Redesigning an antibody Fv against Immunity protein 8

The starting design is an antibody Fv that sits against Immunity protein 8 from Gammaproteobacteria, using its CDR-H2, CDR-H3, CDR-L1 and CDR-L3 loops. Every structure and binding effect described here is a computer prediction, not a measurement.

Target: MKAILKELSSDFYDLDNYYPDNECFSLSLLLRIGTEDSNSADNFDLFVCSPKWISENVWEPRIFRHTLITREYNINEIKKVINSYIAKCDGNSWLEIAGKLSCYFAWEYENYHF

Starting design: VH: QVQLVQSGAEVKKPGSSVKVSCKASGGSINDYLLSWVRQAPGQGLEWMGWIYHGAPSTNYAQKFQGRVIITADESSNTAYMELNSLKSEDTAVYYCAKSEYEFDYDTFAYILTPLDIWGQGTMVTVSS VL: DIVLTQTPLSLPVSLGDQASISCRSSQSPRSRRSRNYYHWYLQKPGQSPKLLIYKASNRFSGVPDRFSGSGSGTDFTLKISRVEAEDLGVYFCSQSTRRLKITFGAGTKLELK

Structure prediction before any mutation:
């Protein structure tokens, strides 16, 4: 059973027309990920930022989770990296796959009580 | 102080559209998020979406995606909610309400502040 | 979507009673910063909703001190120490703990016996 990215979007930007400062940027992404054989998808969050953004905006020690760090903004390279990590997350059920995905992307049902 | 004043009540036929206005005073609509929330008679509150004209950016609840259009006009300091293909179950009071946003440095996601200023509401009646 | 379950849906009281309204969330918050982003609104008859309590326990401007909010995790409570006639109406809990979304509970009608 394989996961695929079904949709990629941002809160405040149309990704097709977004051109931030290449050196100092951040972008909060929403990923809709599901299996090839279903129309269903779950929501996952990914933060993308540059090292300069971290230097200017993160003043206290912290552990970074679900974060893609890249020196320059290139949406096509960002999509390639996202897809490469999704491709590593296989399993026998969606819950198994989503559990693996949650190592990289913040899963909307992490710690959900079904 | 921000105030939100909405357009008057409307009576519509099924299949038509309605456009409700929300005029802000005491601040620029570029500075905050305006949400639209509806309430059917005797029912609870239902969030429809928001506009942040400063970006610009909109977001719609899944239930309304494809039927609702939220816009703003900076020159008149007015936001609009248009709901298409009206049905009788769209009969409700429609509210605009203001919030802001904050960046959550734990999750690196934007979250909304509470809706602190509400318009007076606009009754939309859809009858055959 | 995060579901908020309010109990009770109807709360009949006598004036001067203490009242308590519960709100339960279907999901735990992801962050310590947003874990308290639960809010309470009061809608009096014929009026628009008004913000009453924000971030679990903070009274909004002009709200009397007989109103108090508390809670942690997924369970939140609004208390009225001594119900007055002007407190009658429908109370909604709301959450904004997640990415640019708002959800509401179904409401609790506070009404005279």
């Amino acid at each position: 059973m394989k996961a695929i990215l079904k949709e990629l979007s941002s809160d405040f930007y149309d990704l097709d027309n977004y051109y931030p400062d290449n050196e100092c940027f951040s972008l909060s992404l929403l990923l809709r990920i599901g299996t090839e054989d279903s129309n269903s998808a779950d929501n996952f969050d990914l933060f993308v930022c540059s090292p300069k953004w971290i230097s200017e905006n993160v003043w206290e020690p912290r552990i970074f989770r679900h974060t893609l760090i890249t020196r320059e903004y290139n949406i096509n390279e960002i999509k390639k990296v996202i897809n490469s990590y999704i491709a590593k997350c296989d399993g026998n059920s969606w819950l198994e796959i989503a559990g693996k995905l949650s190592c990289y992307f913040a899963w909307e049902y992490e710690n959900y009580h079904f | 102080q921000v105030q939100l004043v909405q357009s008057g009540a409307e009576v519509k036929k099924p299949g038509s559209s309605v456009k409700v206005s929300c005029k802000a005073s005491g601040g620029s609509i570029n500075d905050y998020l305006l949400s639209w929330v509806r309430q059917a008679p005797g029912q609870g509150l239902e969030w429809m979406g928001w506009i942040y004209h400063g970006a610009p950016s909109t977001n719609y609840a899944q239930k309304f995606q494809g039927r609702v259009i939220i816009t703003a006009d900076e020159s008149s300091n007015t936001a609009y909610m248009e709901l298409n293909s009206l049905k009788s179950e769209d009969t409700a009071v429609y509210y605009c309400a203001k919030s802001e946003y904050e960046f959550d440095y734990d999750t690196f996601a934007y979250i909304l502040t509470p809706l602190d200023i509400w318009g007076q509401g606009t009754m939309v009646t859809v009858s055959s | 979507d995060i579901v908020l379950t309010q109990t009770p849906l109807s709360l009949p009281v006598s004036l001067g009673d203490q009242a308590s309204i519960s709100c339960r969330s279907s999901q735990s918050p992801r962050s310590r910063r947003s874990r308290n982003y639960y809010h309470w609104y009061l809608q009096k008859p014929g009026q628009s909703p008004k913000l009453l309590i924000y971030k679990a326990s903070n009274r909004f401007s002009g709200v009397p001190d007989r109103f108090s909010g508390s809670g942690s995790g997924t369970d939140f409570t609004l208390k009225i120490s001594r119900v007055e006639a002007e407190d009658l109406g429908v109370y909604f809990c709301s959450q904004s703990t997640r990415r640019l979304k708002i959800t509401f509970g179904a409401g609790t009608k506070l009404e005279l016996k």

Antibody residues carry H: (heavy) or L: (light) and are numbered sequentially along each chain; target residues have no prefix. Heavy-chain side chains surround the target's Phe12, while CDR-H3 also covers Phe47, Trp53 and Phe64. The light chain meets the acidic Asp11 and Asp45 and reaches the C-terminal stretch. Each mutant is made from, and compared with, the baseline, meaning the best design so far.

Q: H:Trp50 and H:Tyr110 touch Phe12, L:Arg98 hydrogen-bonds to the Glu108 backbone, and L:Leu100 lies against Asp11 and Phe12. What happens with tyrosine in place of H:Trp50, aspartate in place of H:Tyr110, lysine in place of L:Arg98 and phenylalanine in place of L:Leu100?

A: Predicted binding is reduced, and no reliable pose emerges. Reshaping several neighbours of Phe12 may spoil its fit, but no single swap can be blamed.

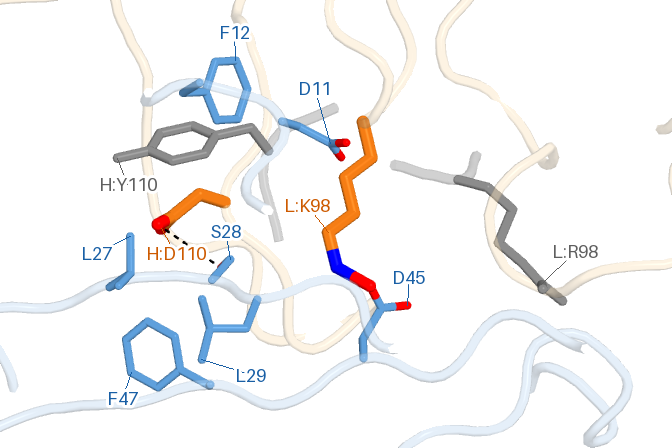
Aspartate in place of H:Tyr110 and lysine in place of L:Arg98, with old side chains gray, new ones orange, and target residues including Phe12 and Asp45 blue. Dashes in these pictures mark polar contacts in a single prediction; the description keeps to bonds found in a majority of the models.

Q: H:Ser57 in CDR-H2 touches Phe12 and hydrogen-bonds to the Asp11 backbone. What does leucine do in its place?

A: It is predicted to diminish binding sharply, leaving the placement uncertain. Leucine has no hydroxyl, so the missing hydrogen bond is a plausible cause.

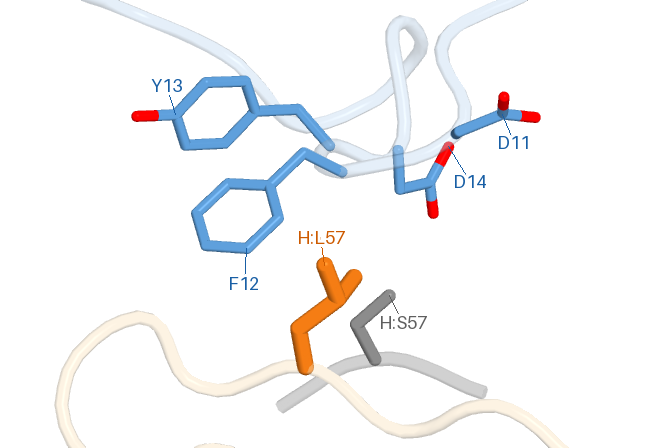
Leucine in place of H:Ser57, beside Asp11 and Phe12.

Q: H:Tyr52, H:Ser57 and H:Tyr101 all border Phe12, while H:Tyr105 meets Trp53 and bonds to Arg62 through its backbone. How about serine in place of both H:Tyr52 and H:Tyr105, lysine in place of H:Ser57 and proline in place of H:Tyr101?

A: This mutant comes out behind in the prediction. The pose shifts, and H:Lys57 bonds to the Ser10 backbone, but H:Ser105 misses Trp53 and H:Trp50 leaves Phe12. Lost aromatic packing probably outweighs the new contacts.

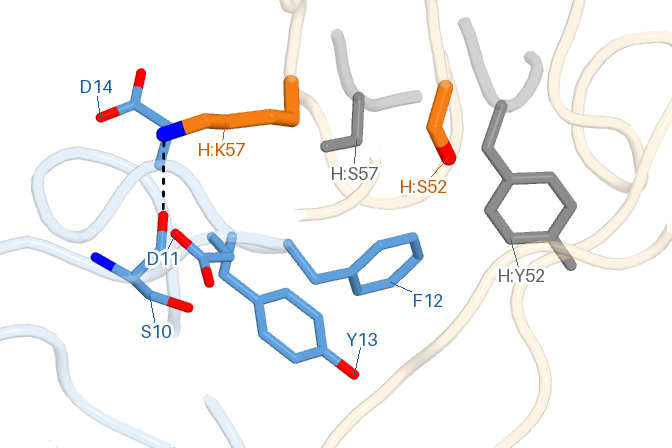
Lysine in place of H:Ser57 and serine in place of H:Tyr52, along Ser10 to Asp14.

Q: L:Arg99 in CDR-L3 forms salt bridges with Asp11 and Asp45, and L:Gln27 contacts Glu108 and Tyr112. What follows from isoleucine in place of L:Arg99 and leucine in place of L:Gln27, plus valine in place of H:Trp50 and leucine in place of H:Ser57 beside Phe12?

A: The result is expected to be a much weaker binder, with no dependable pose. H:Leu57 is already costly alone, and removing the salt bridges may add to that.

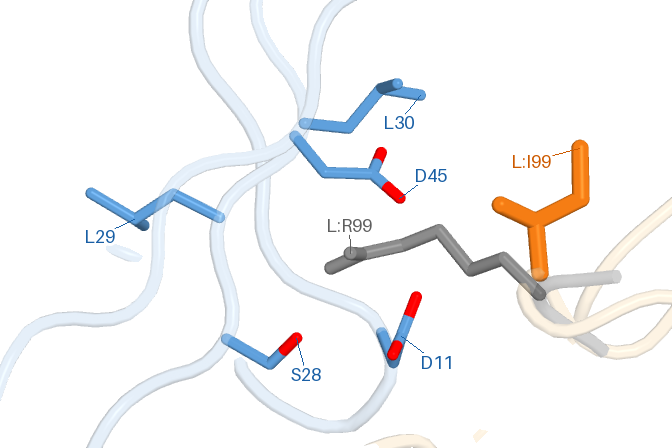
Isoleucine in place of L:Arg99, overlaid on the baseline pose near Asp11 and Asp45.

Q: And threonine in place of H:Ser57, the partner of the Asp11 backbone?

A: Predicted binding is essentially unchanged, so serine stays. Threonine keeps the hydrogen bond and rests against Asp11. Together with the leucine result, this suggests that a small hydroxyl side chain suits the spot.

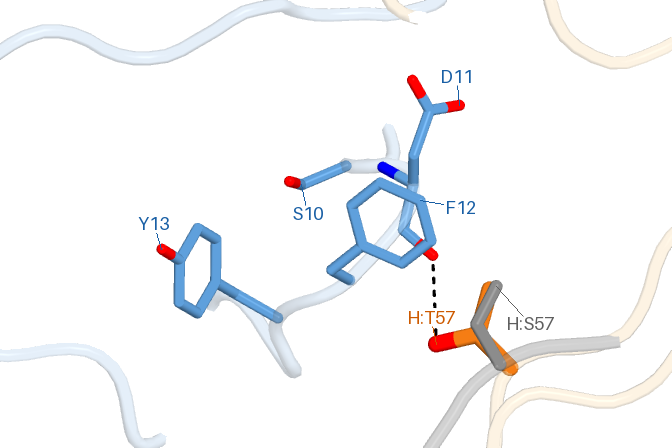
Threonine in place of H:Ser57 near Asp11 and Phe12, with the old binder overlaid on the new pose.

Q: H:Tyr105 and H:Asp106 bond to Arg62 through their backbones. What about valine in place of H:Tyr105 and asparagine in place of H:Asp106, with aspartate in place of H:Tyr110 at Phe12 and tyrosine in place of L:Arg98 at Glu108?

A: The set is predicted to be neutral and is not kept. The pose shifts and L:Tyr98 loses Glu108, but H:Val105 still touches Trp53 and H:Asp110 still touches Phe12. The Arg62 bonds survive, presumably because they need no particular side chain.

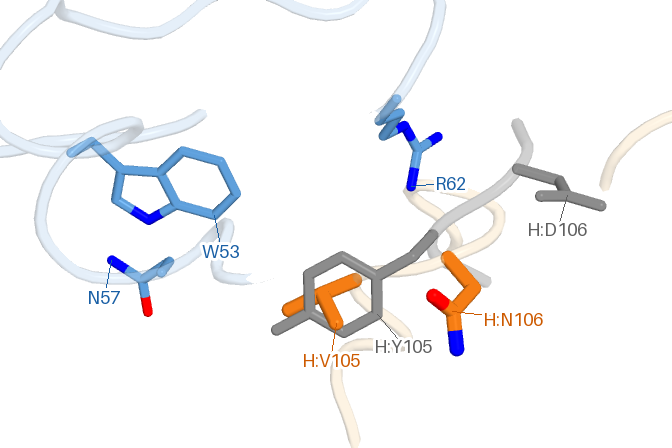
Valine in place of H:Tyr105 and asparagine in place of H:Asp106, near Trp53 and Arg62.

Q: Besides its salt bridges, L:Arg99 hydrogen-bonds to Ser28 and the Leu29 backbone. How does asparagine fare in its place?

A: It is predicted to be strongly deleterious, and the complex cannot be placed with confidence. Short, neutral asparagine likely lacks the reach and charge to link both aspartates.

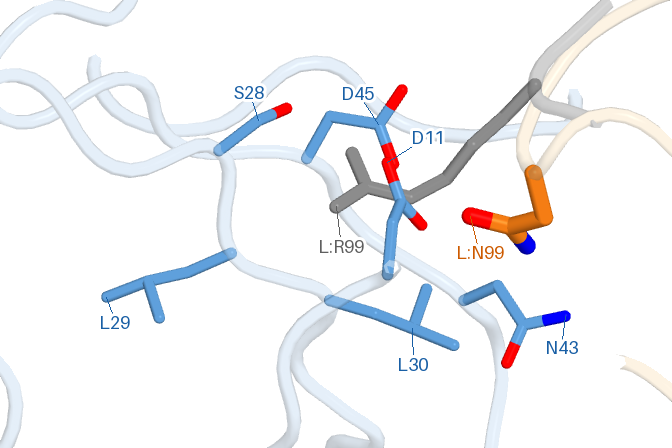
Asparagine in place of L:Arg99, overlaid on the baseline pose near Asp11, Ser28 and Asp45.

Q: H:Ala55 and H:Tyr110 flank Phe12, H:Phe103 meets Phe47, and L:Ser28 grazes Asn111. What comes of arginine in place of H:Ala55, valine in place of H:Phe103, tryptophan in place of H:Tyr110 and glutamate in place of L:Ser28?

A: Predicted binding is greatly reduced. Without a trustworthy pose, crowding at Phe12 and poorer coverage of Phe47 are only guesses.

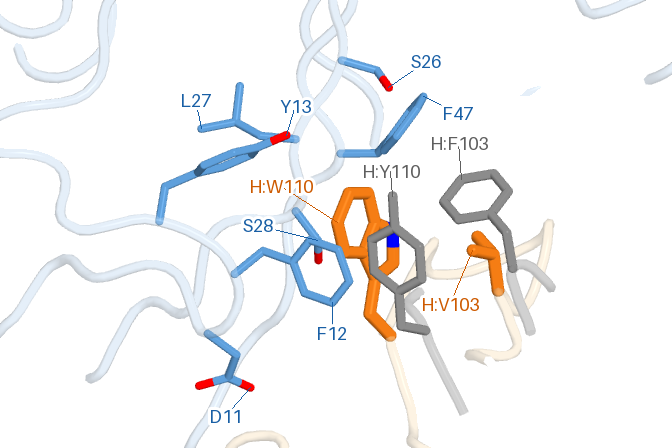
Tryptophan in place of H:Tyr110 and valine in place of H:Phe103, with Phe12 and Phe47.

Q: H:Phe108 nestles among Phe47, Trp53, Arg62 and Phe64, a patch it shares with H:Phe103 and H:Tyr105. What about aspartate in place of H:Phe108, asparagine in place of H:Phe103, phenylalanine in place of H:Tyr105 and glycine in place of the salt-bridging L:Arg99?

A: The mutant comes out far behind in the prediction, with its pose unresolved. Polar side chains probably suit this aromatic patch poorly, although losing L:Arg99 could be explanation enough.

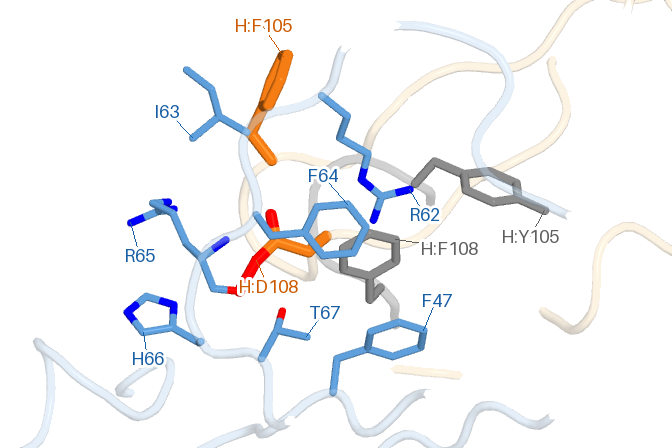
Aspartate in place of H:Phe108 and phenylalanine in place of H:Tyr105, near Phe47, Arg62 and Phe64.

Q: What does glutamine do in place of H:Tyr110, a CDR-H3 neighbour of Phe12?

A: Predicted binding stays about level, and the starting design remains the baseline. Glutamine still lies against Phe12, suggesting that a ring is optional here.

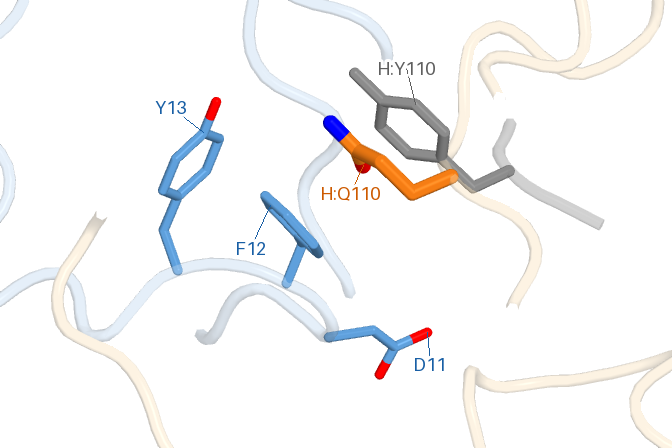
Glutamine in place of H:Tyr110, beside Asp11, Phe12 and Tyr13.

Q: H:Ala55 and H:Tyr101 touch Phe12, H:Ala109 only brushes Ser28 and Asp45, and L:Arg33 in CDR-L1 has no lasting target partner. What happens with glycine in place of H:Ala55, isoleucine in place of both H:Tyr101 and H:Ala109, and tyrosine in place of L:Arg33?

A: Together they are predicted to boost binding greatly, and this mutant becomes the baseline. H:Ile109 presses against Ser28 and Asp45, L:Tyr33 hydrogen-bonds to Asp45, H:Ile101 keeps Phe12, and H:Gly55 makes only glancing contact. The pose shifts, bringing H:Leu33 onto Phe12 and H:Tyr52 onto Tyr13, and moving the H:Ser57 bond to the Phe12 backbone. Fuller packing may outweigh the loss of CDR-H3 backbone bonds to Arg62 and Ser28, but the credit belongs to the set.

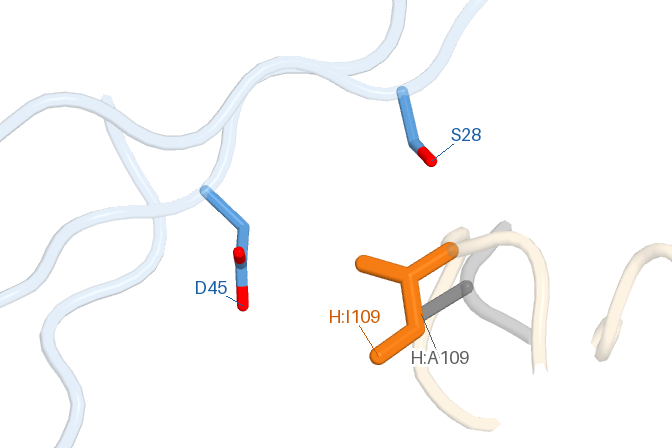
Isoleucine in place of H:Ala109, with Ser28 and Asp45.

Q: H:Leu33 in CDR-H1 now touches Phe12. What about isoleucine in its place?

A: The swap is predicted to be neutral, so leucine stays. Isoleucine makes the same contact, as seems reasonable for an equally sized hydrophobic residue.

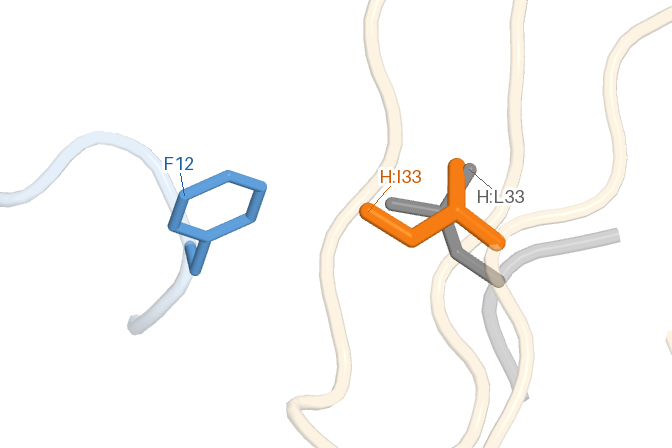
Isoleucine in place of H:Leu33, beside Phe12.

Q: In this baseline, L:Arg30 of CDR-L1 lies along Tyr109, Tyr112 and Phe114. How does glutamine fare in its place?

A: Predicted binding is improved, and the swap joins the baseline. Glutamine keeps Tyr112 and hydrogen-bonds to the His113 backbone, although L:Arg32 loses a backbone bond to Glu108. The shorter, neutral amide may fit the target's tail more neatly.

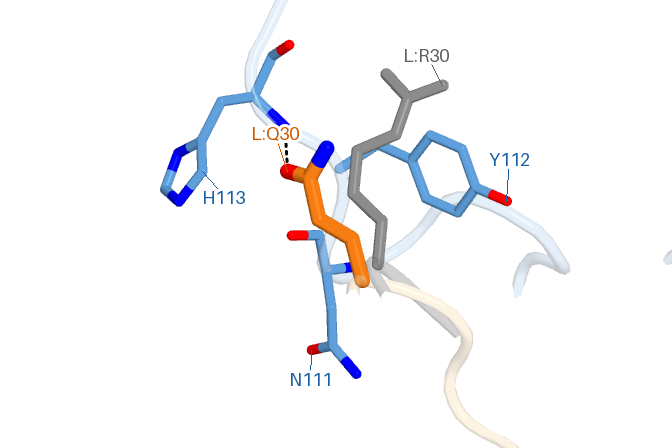
Glutamine in place of L:Arg30 near Tyr112 and His113, with the old binder overlaid on the new pose.

Q: H:Tyr52 covers Phe12 and Tyr13, H:Gly54 skims Tyr13, H:Ile101 touches Phe12, and L:Gln30 holds Tyr112 and His113. What follows from isoleucine in place of H:Tyr52, serine in place of H:Gly54, valine in place of H:Ile101 and leucine in place of L:Gln30?

A: This is expected to be a far weaker binder, so the baseline stands. H:Ile52 and H:Val101 retain Phe12, but H:Ile52 and H:Ser54 miss Tyr13, and L:Leu30 moves to Glu108 and Tyr109 without the His113 bond. Those losses may outweigh new salt bridges from L:Arg98 to Asp11 and Asp45.

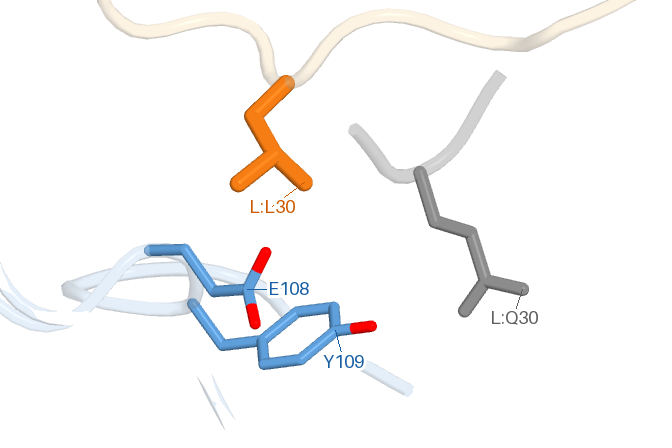
Leucine in place of L:Gln30 near Glu108 and Tyr109, with the old binder overlaid on the new pose.

The best design overall carries H:Gly55, H:Ile101, H:Ile109, L:Gln30 and L:Tyr33. It comes out far ahead of the start in the prediction, with a confidently modelled interface.

Final design: VH: QVQLVQSGAEVKKPGSSVKVSCKASGGSINDYLLSWVRQAPGQGLEWMGWIYHGGPSTNYAQKFQGRVIITADESSNTAYMELNSLKSEDTAVYYCAKSEIEFDYDTFIYILTPLDIWGQGTMVTVSS VL: DIVLTQTPLSLPVSLGDQASISCRSSQSPQSRYSRNYYHWYLQKPGQSPKLLIYKASNRFSGVPDRFSGSGSGTDFTLKISRVEAEDLGVYFCSQSTRRLKITFGAGTKLELK

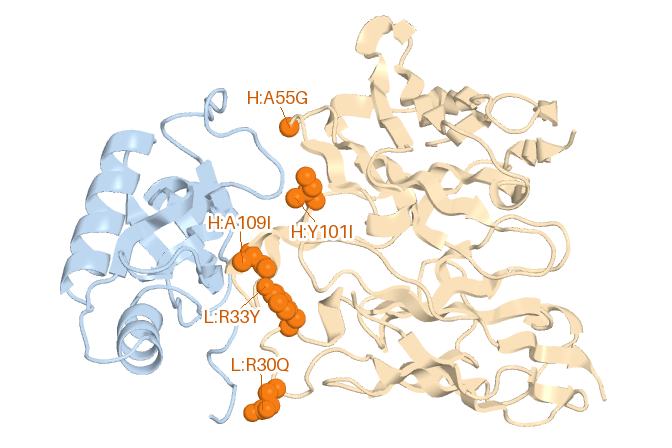
The final complex, with the target pale blue, the binder pale orange, and side chains that differ from the start as orange spheres.

For this target, the predictions favor a hydrophobic cradle around Phe12, built from H:Leu33, H:Trp50, H:Tyr52, H:Ile101, H:Leu112 and L:Leu100, with a small hydroxyl side chain at H:57 to bond to the backbone. H:Tyr110 also lines the cradle but appears more replaceable, at least in the starting design. The favored design covers Phe47, Trp53 and Phe64 with rings at H:103, H:105 and H:108, and sets a bulky aliphatic residue at H:109 against Ser28 and Asp45, though none of these is tested alone.

On the light chain, the predictions favor glutamine at L:30 for the His113 backbone, and a positive charge near Asp45. L:Arg99 supplies that charge in the starting pose, whereas L:Arg32 bridges Asp45 and Glu110 in the final one. They argue against leucine at H:57, against removing an arginine that links the target's aspartates, and, more tentatively, against stripping several aromatic contacts at once.